Antibody Fv variants against a DUF6948 domain-containing protein

Target, a bacterial DUF6948 domain-containing protein: MTTQQQENQQGRPVLVTTAHRGVFFGYANATDGETITLTRARLCVYWSPKLRGFMGLAAHGPDADCRIGPAADITLRAITSVVEVAAEAVARFEAAPWR

Starting Fv: VH: EVQLVESGGGLVQPGGSLRLSCAASGFTFSSYTMNWVRQAPGKGLEWVGEIYNSGHGSTTHYAESVKGRFTISRDDSKNSLYLQMNSLKTEDTAVYYCARDDYEDDLFYFTYSPDAPWGQGTTVTVSS VL: DIVMTQTPLSLSVTPGQPASISCKSSQSLTPGDSDVLLNWVLQKPGQSPQRLIYEASNRASGVPDRFSGSGSGTDFTLKISRVEAEDVGVYYCMQDLSKQTFGQGTKLEIK

Backbone model:
């Protein structure tokens, strides 16, 4: 299953950072604005240092040393970046238990 | 400038307990994963365990040989790493080193930060 | 745990001659990107271990350019182009992908 198949059904999977250092995984239909609306967004509370930063979290997805929050729909303000999430990483985010 | 100084080693009987300390200076201690590594007399290096910094949840991992008996902790306000060793066995006899990870990690920034020496080590002898 | 296997376990080298140490891991240390989670550590007689090579091929600060590392996946090599007396010690490969593990060590001696 590819990221494009998921985008066509749920919006584009993205990792979004905010000015107050929030990091969110979720699905967006539009990524070019000063705000972003994410569906099924999950707060990335912390992640394994083995992922080598939030860019590595977007590339590889969470492992057992990561804490990923429950899903909710959210509109984020003061966003600082929108990062594309690799197909393998999307599967791992979707499988991650909330804590 | 970067220094790691282990202390707290000594002679202890099997079944006893001992607490090792590692004092860090010359770098931002709170931004690094820290490790304990040991070396039994005449043997190679053996990883004992690690502790992530608090930004990464302070998660610990241990070698199977010490799991359940050893506990790693840290106090970032004192730039200190600790190893609590309980239920000591003769095979725990070793020089214990603290070692800093090579990568500084502020969740948002991840950079290679070379030149962290290992400490000088502290000797633990478990003997009847 | 990821098993690290070094060969040879002992080397005796004439000064000025090259040396080569192999390290094999039980799992790939290249987790699907350009990063390679393999390091080399040197312990000289009577000293604490010191960093030599990180990410398979990058020399740590202050390491002479006669040391070089290579490899990917599960197979790695450390080479010393011209061994000097100060290079005596035990060389360890170490993986940092999961719960660090060290190879058995390779003792380098001068003939």
């Amino acid at each position: 299953m590819t990221t494009q198949q998921q985008e066509n059904q749920q919006g584009r999977p993205v990792l979004v950072t905010t000015a107050h250092r929030g990091v969110f995984f979720g699905y967006a239909n539009a990524t070019d604005g000063e705000t972003i609306t994410l569906t099924r967004a999950r707060l990335c509370v912390y992640w394994s240092p083995k992922l080598r930063g939030f860019m590595g979290l977007a590339a590889h997805g969470p492992d057992a040393d990561c804490r990923i929050g429950p899903a909710a729909d959210i509109t984020l303000r003061a966003i600082t970046s929108v990062v594309e999430v690799a197909a393998e990483a999307v599967a791992r985010f979707e499988a991650a238990p909330w804590r | 400038e970067v220094q790691l100084v282990e202390s707290g080693g000594g002679l202890v009987q099997p079944g006893g307990s001992l607490r090792l300390s590692c004092a860090a200076s010359g770098f931002t201690f709170s931004s690094y994963t820290m490790n304990w590594v040991r070396q039994a007399p005449g043997k190679g290096l053996e990883w004992v365990g690690e502790i992530y910094n608090s930004g990464h949840g302070s998660t610990t991992h241990y070698a199977e040989s010490v799991k359940g008996r050893f506990t790693i902790s840290r106090d970032d306000s004192k730039n200190s790493l600790y190893l609590q060793m309980n239920s000591l066995k003769t095979e725990d006899t070793a020089v214990y080193y603290c070692a800093r990870d090579d990568y500084e990690d502020d969740l948002f920034y991840f950079t290679y930060s070379p030149d962290a020496p290992w400490g000088q080590g502290t000797t633990v002898t478990v003997s009847s | 745990d990821i098993v690290m296997t070094q060969t040879p376990l002992s080397l005796s080298v004439t000064p000025g001659q090259p040396a080569s140490i192999s390290c094999k891991s039980s799992q790939s240390l290249t987790p699907g990107d350009s990063d390679v989670l393999l390091n080399w550590v040197l312990q000289k007689p009577g000293q604490s271990p010191q960093r030599l090579i990180y990410e398979a091929s990058n020399r740590a600060s202050g390491v002479p350019d006669r040391f070089s590392g290579s490899g990917s996946g599960t197979d790695f090599t450390l080479k010393i182009s011209r061994v000097e007396a100060e290079d005596v010690g035990v060389y360890y490969c170490m993986q940092d992908l999961s719960k660090q593990t060290f190879g058995q060590g390779t003792k380098l001696e001068i003939k």

The structures and binding effects described here all came from computation rather than measurement.

1. Judged against the starting design, L:L37Y conferred improved predicted binding (H: and L: mark the antibody's heavy and light chains, each numbered sequentially). In CDR-L1, leucine had only grazed target R52. Tyrosine lay against that arginine and hydrogen-bonded to the backbone of target K50, so its combination of ring and hydroxyl probably suited the site. Nearby, the L:V36 backbone gained a hydrogen bond to target R52, and L:D96 moved its salt bridge from target K50 to R52. This mutant became the baseline.

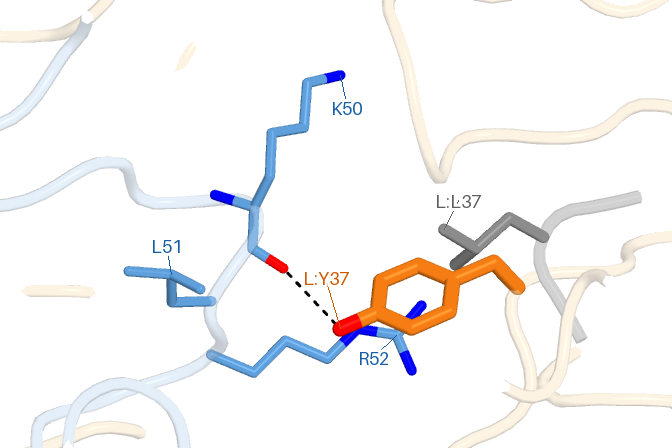
L:L37Y beside target K50, L51 and R52, with the old side chain gray, the new one orange and target residues blue. Here and below, any dashes link polar atoms that lie close in one sampled model; some don't hold up in repeat predictions, and the text doesn't count them.

2. On this prediction, H:Y103D/L:P31A made binding weaker. In CDR-H3, aspartate gave up most of tyrosine's contact with target R52, while in CDR-L1, alanine, like proline, hardly reached target H60. The bonds from L:V36 and L:D96 to target R52 also disappeared, although L:D35 gained a salt bridge there. Losing the ring was a plausible cause, but neither mutation was tested alone. The baseline stayed.

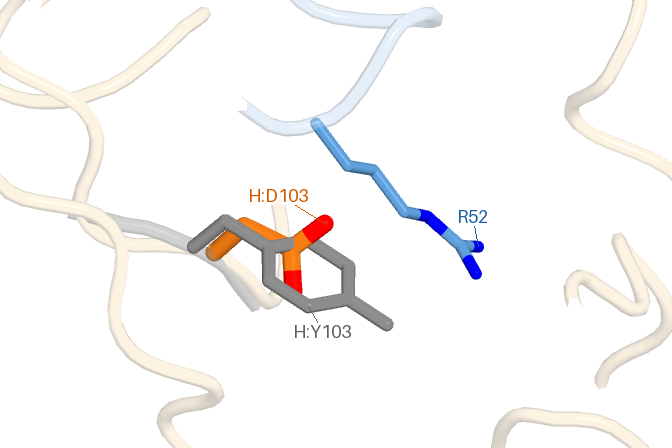
H:Y103D beside target R52.

3. The computed binding outcome for L:P31L, compared with the baseline, was a gain. Leucine rested against target H60, which proline had only brushed, suggesting that a longer nonpolar side chain closed a gap. L:E55 also settled against target R52, while L:D96 lost its salt bridge to that residue. The mutation was carried forward.

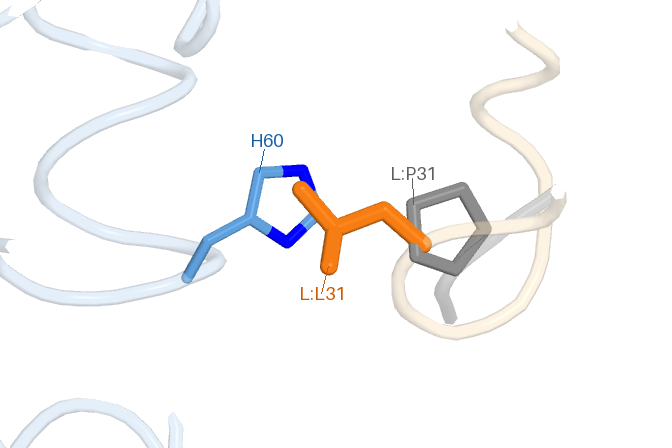
L:P31L beside target H60.

4. Judged against the baseline, H:F108Y conferred essentially no change in predicted binding. The CDR-H3 phenylalanine had touched target T17, R21 and F54. Tyrosine exchanged the T17 contact for target V23 and hydrogen-bonded to the R21 backbone. That bond may only have repaid the cost of taking a hydroxyl out of water. The mutation was not kept.

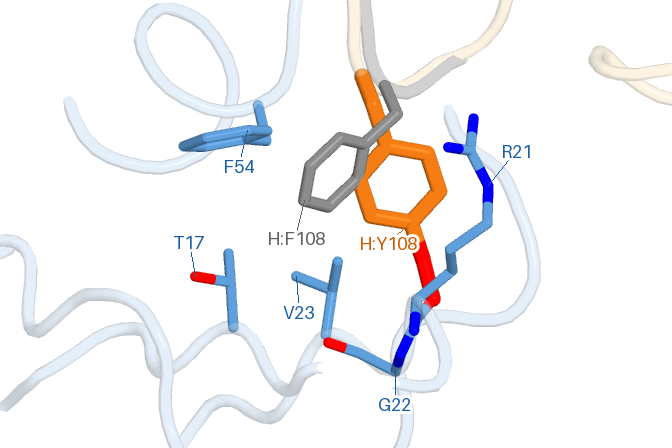
H:F108Y among target T17, R21, V23 and F54.

5. As modelled, L:Y37W made binding weaker. Tryptophan still leaned on target K50 and R52, but the hydrogen bond to the K50 backbone was gone, as was the one between L:V36 and target R52. A larger ring apparently could not stand in for a well-placed hydroxyl, and the baseline retained tyrosine.

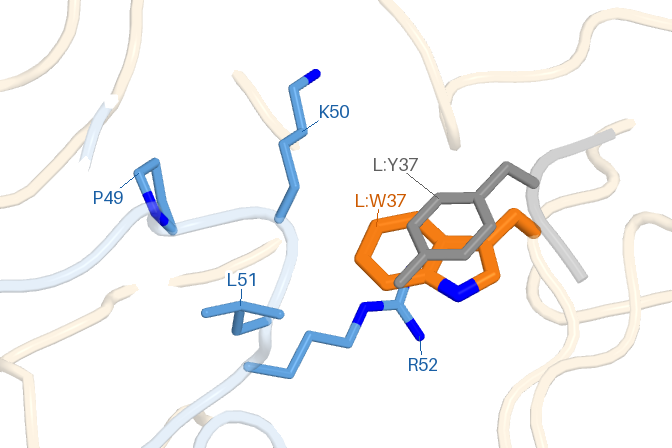
L:Y37W beside target P49, K50, L51 and R52.

6. The predicted outcome for L:Y37E, relative to the baseline, was a large loss. Glutamate formed a salt bridge with target R52, and L:D96 regained one with target K50. However, the ring's contacts, its hydroxyl's bond to the K50 backbone and the L:V36 hydrogen bond all vanished. Charge pairing seemed a poor substitute for tyrosine's fit, and the mutant was dropped.

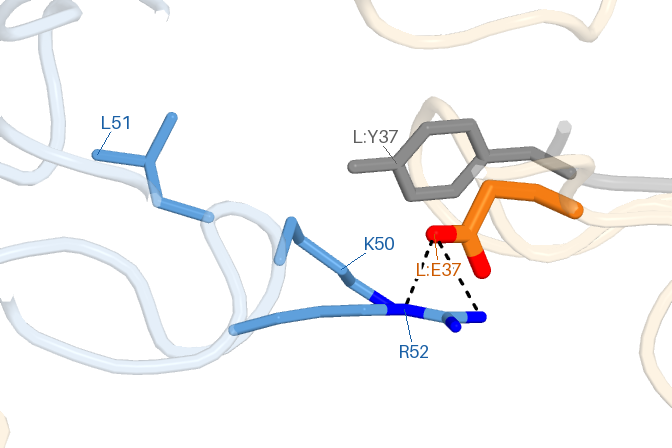
L:Y37E beside target K50, L51 and R52.

7. Against the baseline, H:D105E conferred diminished predicted binding. The CDR-H3 aspartate had skimmed target P49 and G53, whereas the longer glutamate pressed on P49. H:L107 gained backbone hydrogen bonds to target W47 and F54, but H:H56 lost its packing against W47 and H:F110 left target G53. These mixed changes did not clearly explain the result. Aspartate stayed.

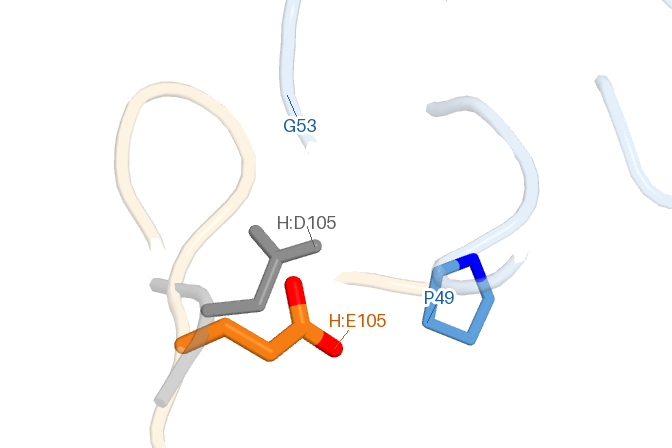
H:D105E beside target P49 and G53.

8. On this prediction, H:L107G/H:F108W made binding stronger. Glycine surrendered nearly all of leucine's contact with target Y46 and W47, while tryptophan kept target T17, R21 and F54 and added V23. The broader ring may have covered this patch better, or glycine may have let CDR-H3 relax, but their contributions could not be separated. Both mutations entered the baseline.

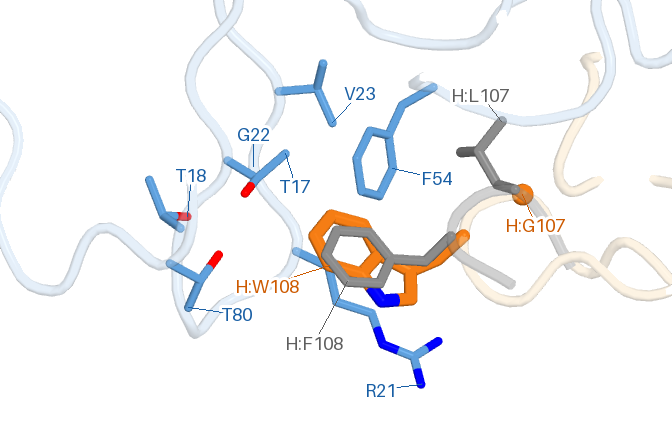
H:L107G/H:F108W with target T17, R21, V23 and F54.

9. The computed outcome for H:Y52W, with the new baseline as the point of comparison, was a loss. In CDR-H2, tyrosine had sat against target P49 and D65 and hydrogen-bonded to D65. Tryptophan extended the contact to target S48 but lacked that bond, and L:K99 lost a backbone hydrogen bond to target K50. The added surface probably could not offset these polar losses, and the mutation was set aside.

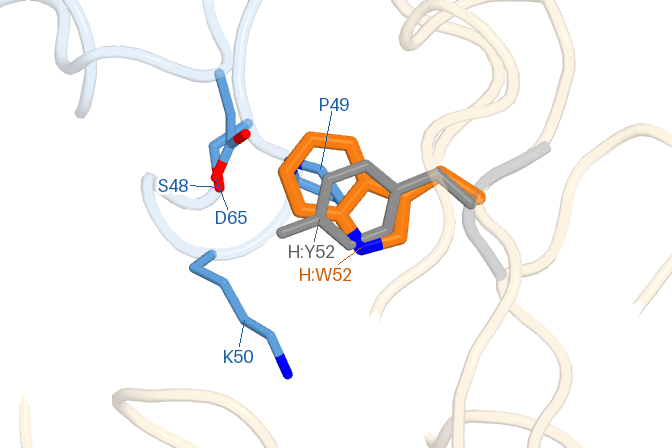
H:Y52W among target S48, P49, K50 and D65.

10. Judged against the baseline, H:Y103R conferred diminished binding in the prediction. A ring resting on target R52 gave way to a positive charge close to target K50 and R52, making repulsion a likely cause. H:Y112 and L:D35 picked up polar contacts with that arginine, but L:V36 and L:K99 lost their backbone hydrogen bonds to the target. The baseline was unchanged.

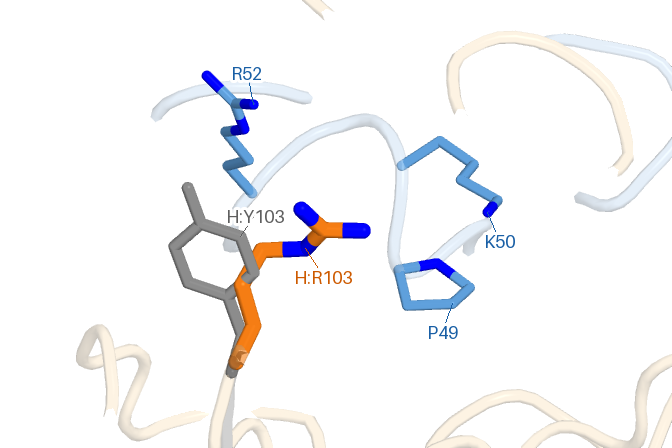
H:Y103R beside target P49, K50 and R52.

11. As computed, H:H56K/L:L31H made binding weaker. In CDR-H2, lysine preserved histidine's contact with target P49 and its hydrogen bond to the target W47 backbone, and also lay along W47. In CDR-L1, histidine stayed against target H60 and added a hydrogen bond to it. The contacts therefore did not account for the loss, and neither mutation could be singled out. Both were discarded.

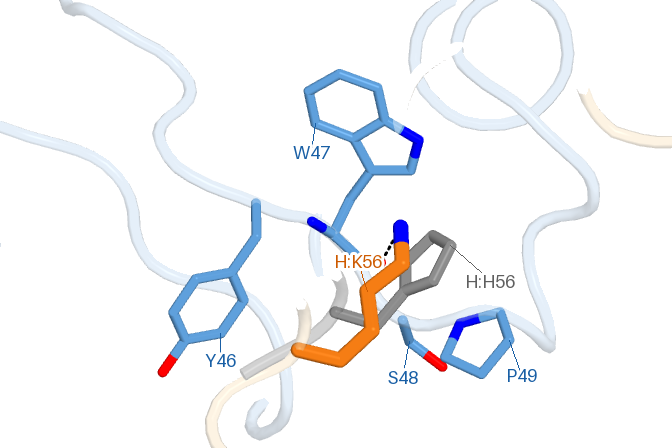
H:H56K beside target Y46, W47, S48 and P49.

12. The predicted binding outcome for H:Y52V, compared with the baseline, was a large loss. Valine still met target P49 but neither touched nor hydrogen-bonded to target D65. Tryptophan had kept the contact without the bond and suffered less, which suggested that both tyrosine's reach and its hydroxyl mattered. Tyrosine remained.

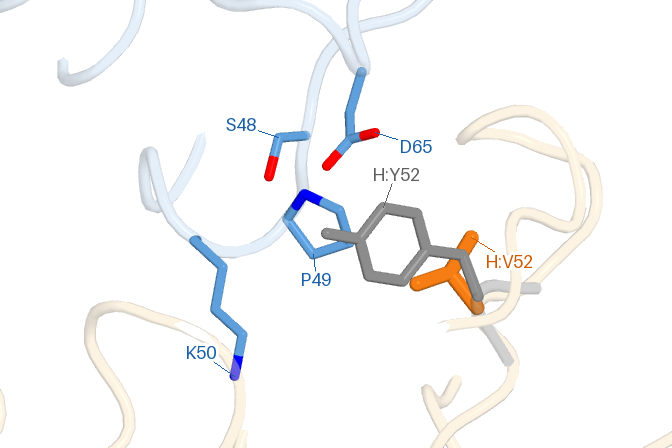
H:Y52V among target S48, P49, K50 and D65.

13. Judged against a baseline that now included H:L107G/H:F108W, L:Y37W conferred greatly diminished predicted binding. Tryptophan again touched target K50 and R52 without bonding to the K50 backbone, and L:V36 again lost its hydrogen bond. L:D35 also abandoned target H60 for a salt bridge with target R52. The repeated loss supported a specific role for the tyrosine hydroxyl, and the mutant was dropped.

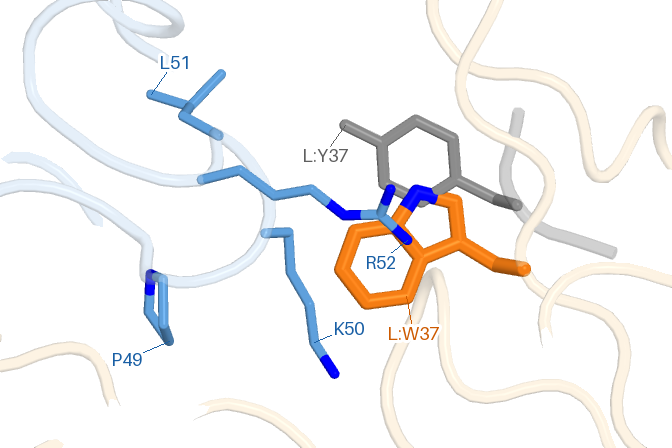
L:Y37W with target P49, K50, L51 and R52.

14. On this prediction, H:W108E left binding about the same. Glutamate gave up tryptophan's contacts with target T17, V23 and F54 but stayed against target R21 and formed a salt bridge with it. H:D106 added a backbone hydrogen bond to the same arginine. Here, polar gains apparently balanced the lost ring. The baseline kept tryptophan.

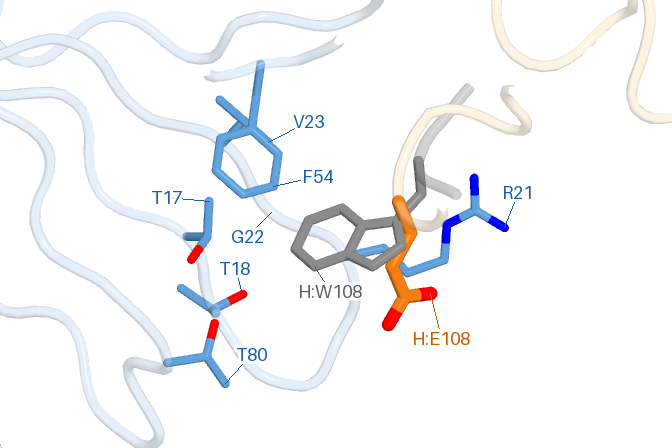
H:W108E among target T17, R21, V23 and F54.

15. The modelled outcome for H:H56R, relative to the baseline, was a loss. Like lysine, arginine retained the target P49 contact and the hydrogen bond to the target W47 backbone while adding packing against W47. H:F110 reached target P49, but H:D106 lost its salt bridge with target R21. That broken pair may have contributed, and a long cationic side chain may have been unwelcome here. Histidine stayed.

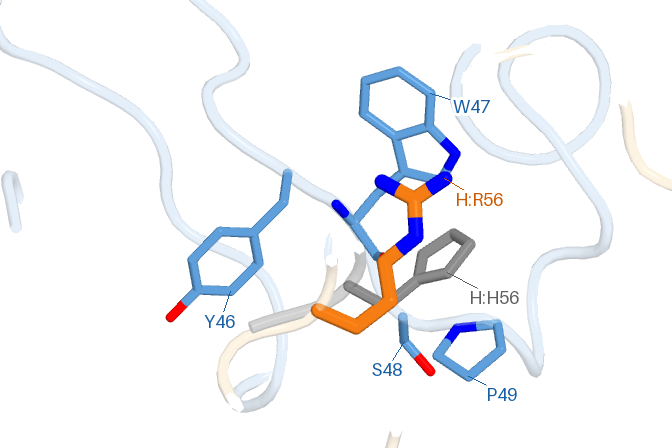
H:H56R beside target Y46, W47, S48 and P49.

16. Against the baseline, H:G55E/H:F110D conferred diminished predicted binding. In CDR-H2, glycine had grazed target Y46, and glutamate merely brushed target R21 and Y46. In CDR-H3, aspartate stayed against target R52 and formed a salt bridge with it, but lost phenylalanine's contact with target G53. Despite new CDR-H3 contacts with target R21 and F54, the L:V36 hydrogen bond and L:E55 packing at target R52 disappeared. Disruption around that arginine was a possible cause, though neither mutation was isolated. Neither was kept.

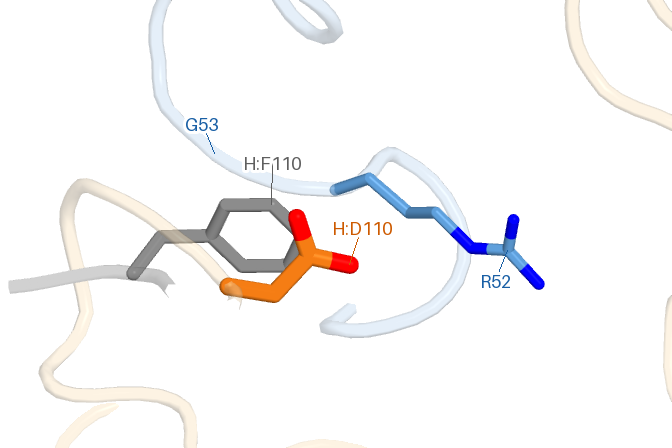
H:F110D beside target R52 and G53.

The best design overall carried H:L107G/H:F108W/L:P31L/L:L37Y. It was predicted to bind far better than the starting Fv, and its interface was modelled with confidence.

Final Fv: VH: EVQLVESGGGLVQPGGSLRLSCAASGFTFSSYTMNWVRQAPGKGLEWVGEIYNSGHGSTTHYAESVKGRFTISRDDSKNSLYLQMNSLKTEDTAVYYCARDDYEDDGWYFTYSPDAPWGQGTTVTVSS VL: DIVMTQTPLSLSVTPGQPASISCKSSQSLTLGDSDVYLNWVLQKPGQSPQRLIYEASNRASGVPDRFSGSGSGTDFTLKISRVEAEDVGVYYCMQDLSKQTFGQGTKLEIK

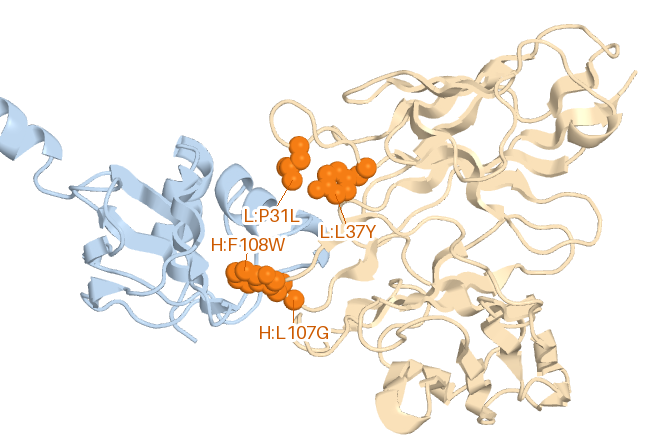
The whole final complex, with the target pale blue, the binder pale orange and the side chains that differ from the start as orange spheres.

The predictions favored a binder that surrounded target K50 and R52 with both rings and acids. H:Y103, H:F110 and L:Y37 lay against R52, while H:E50 and L:E55 formed salt bridges with K50 and R52, respectively. The clearest preferences were for tyrosine at L:37 and H:52, where it combined packing with a hydrogen bond, to the target K50 backbone and to target D65 in turn. Leucine at L:31 was favored over proline beside target H60. H:108, facing target R21, was more tolerant: tryptophan helped when introduced with H:G107, yet glutamate then did about as well.

The predictions argued against replacing either key tyrosine, placing positive charge at H:103, lengthening H:D105 or exchanging H:H56 for a long basic residue. Mutants that traded a ring beside target R52 for an acid also fared worse, although only L:Y37E tested that exchange alone. An added salt bridge or hydrogen bond was not by itself enough to improve predicted binding.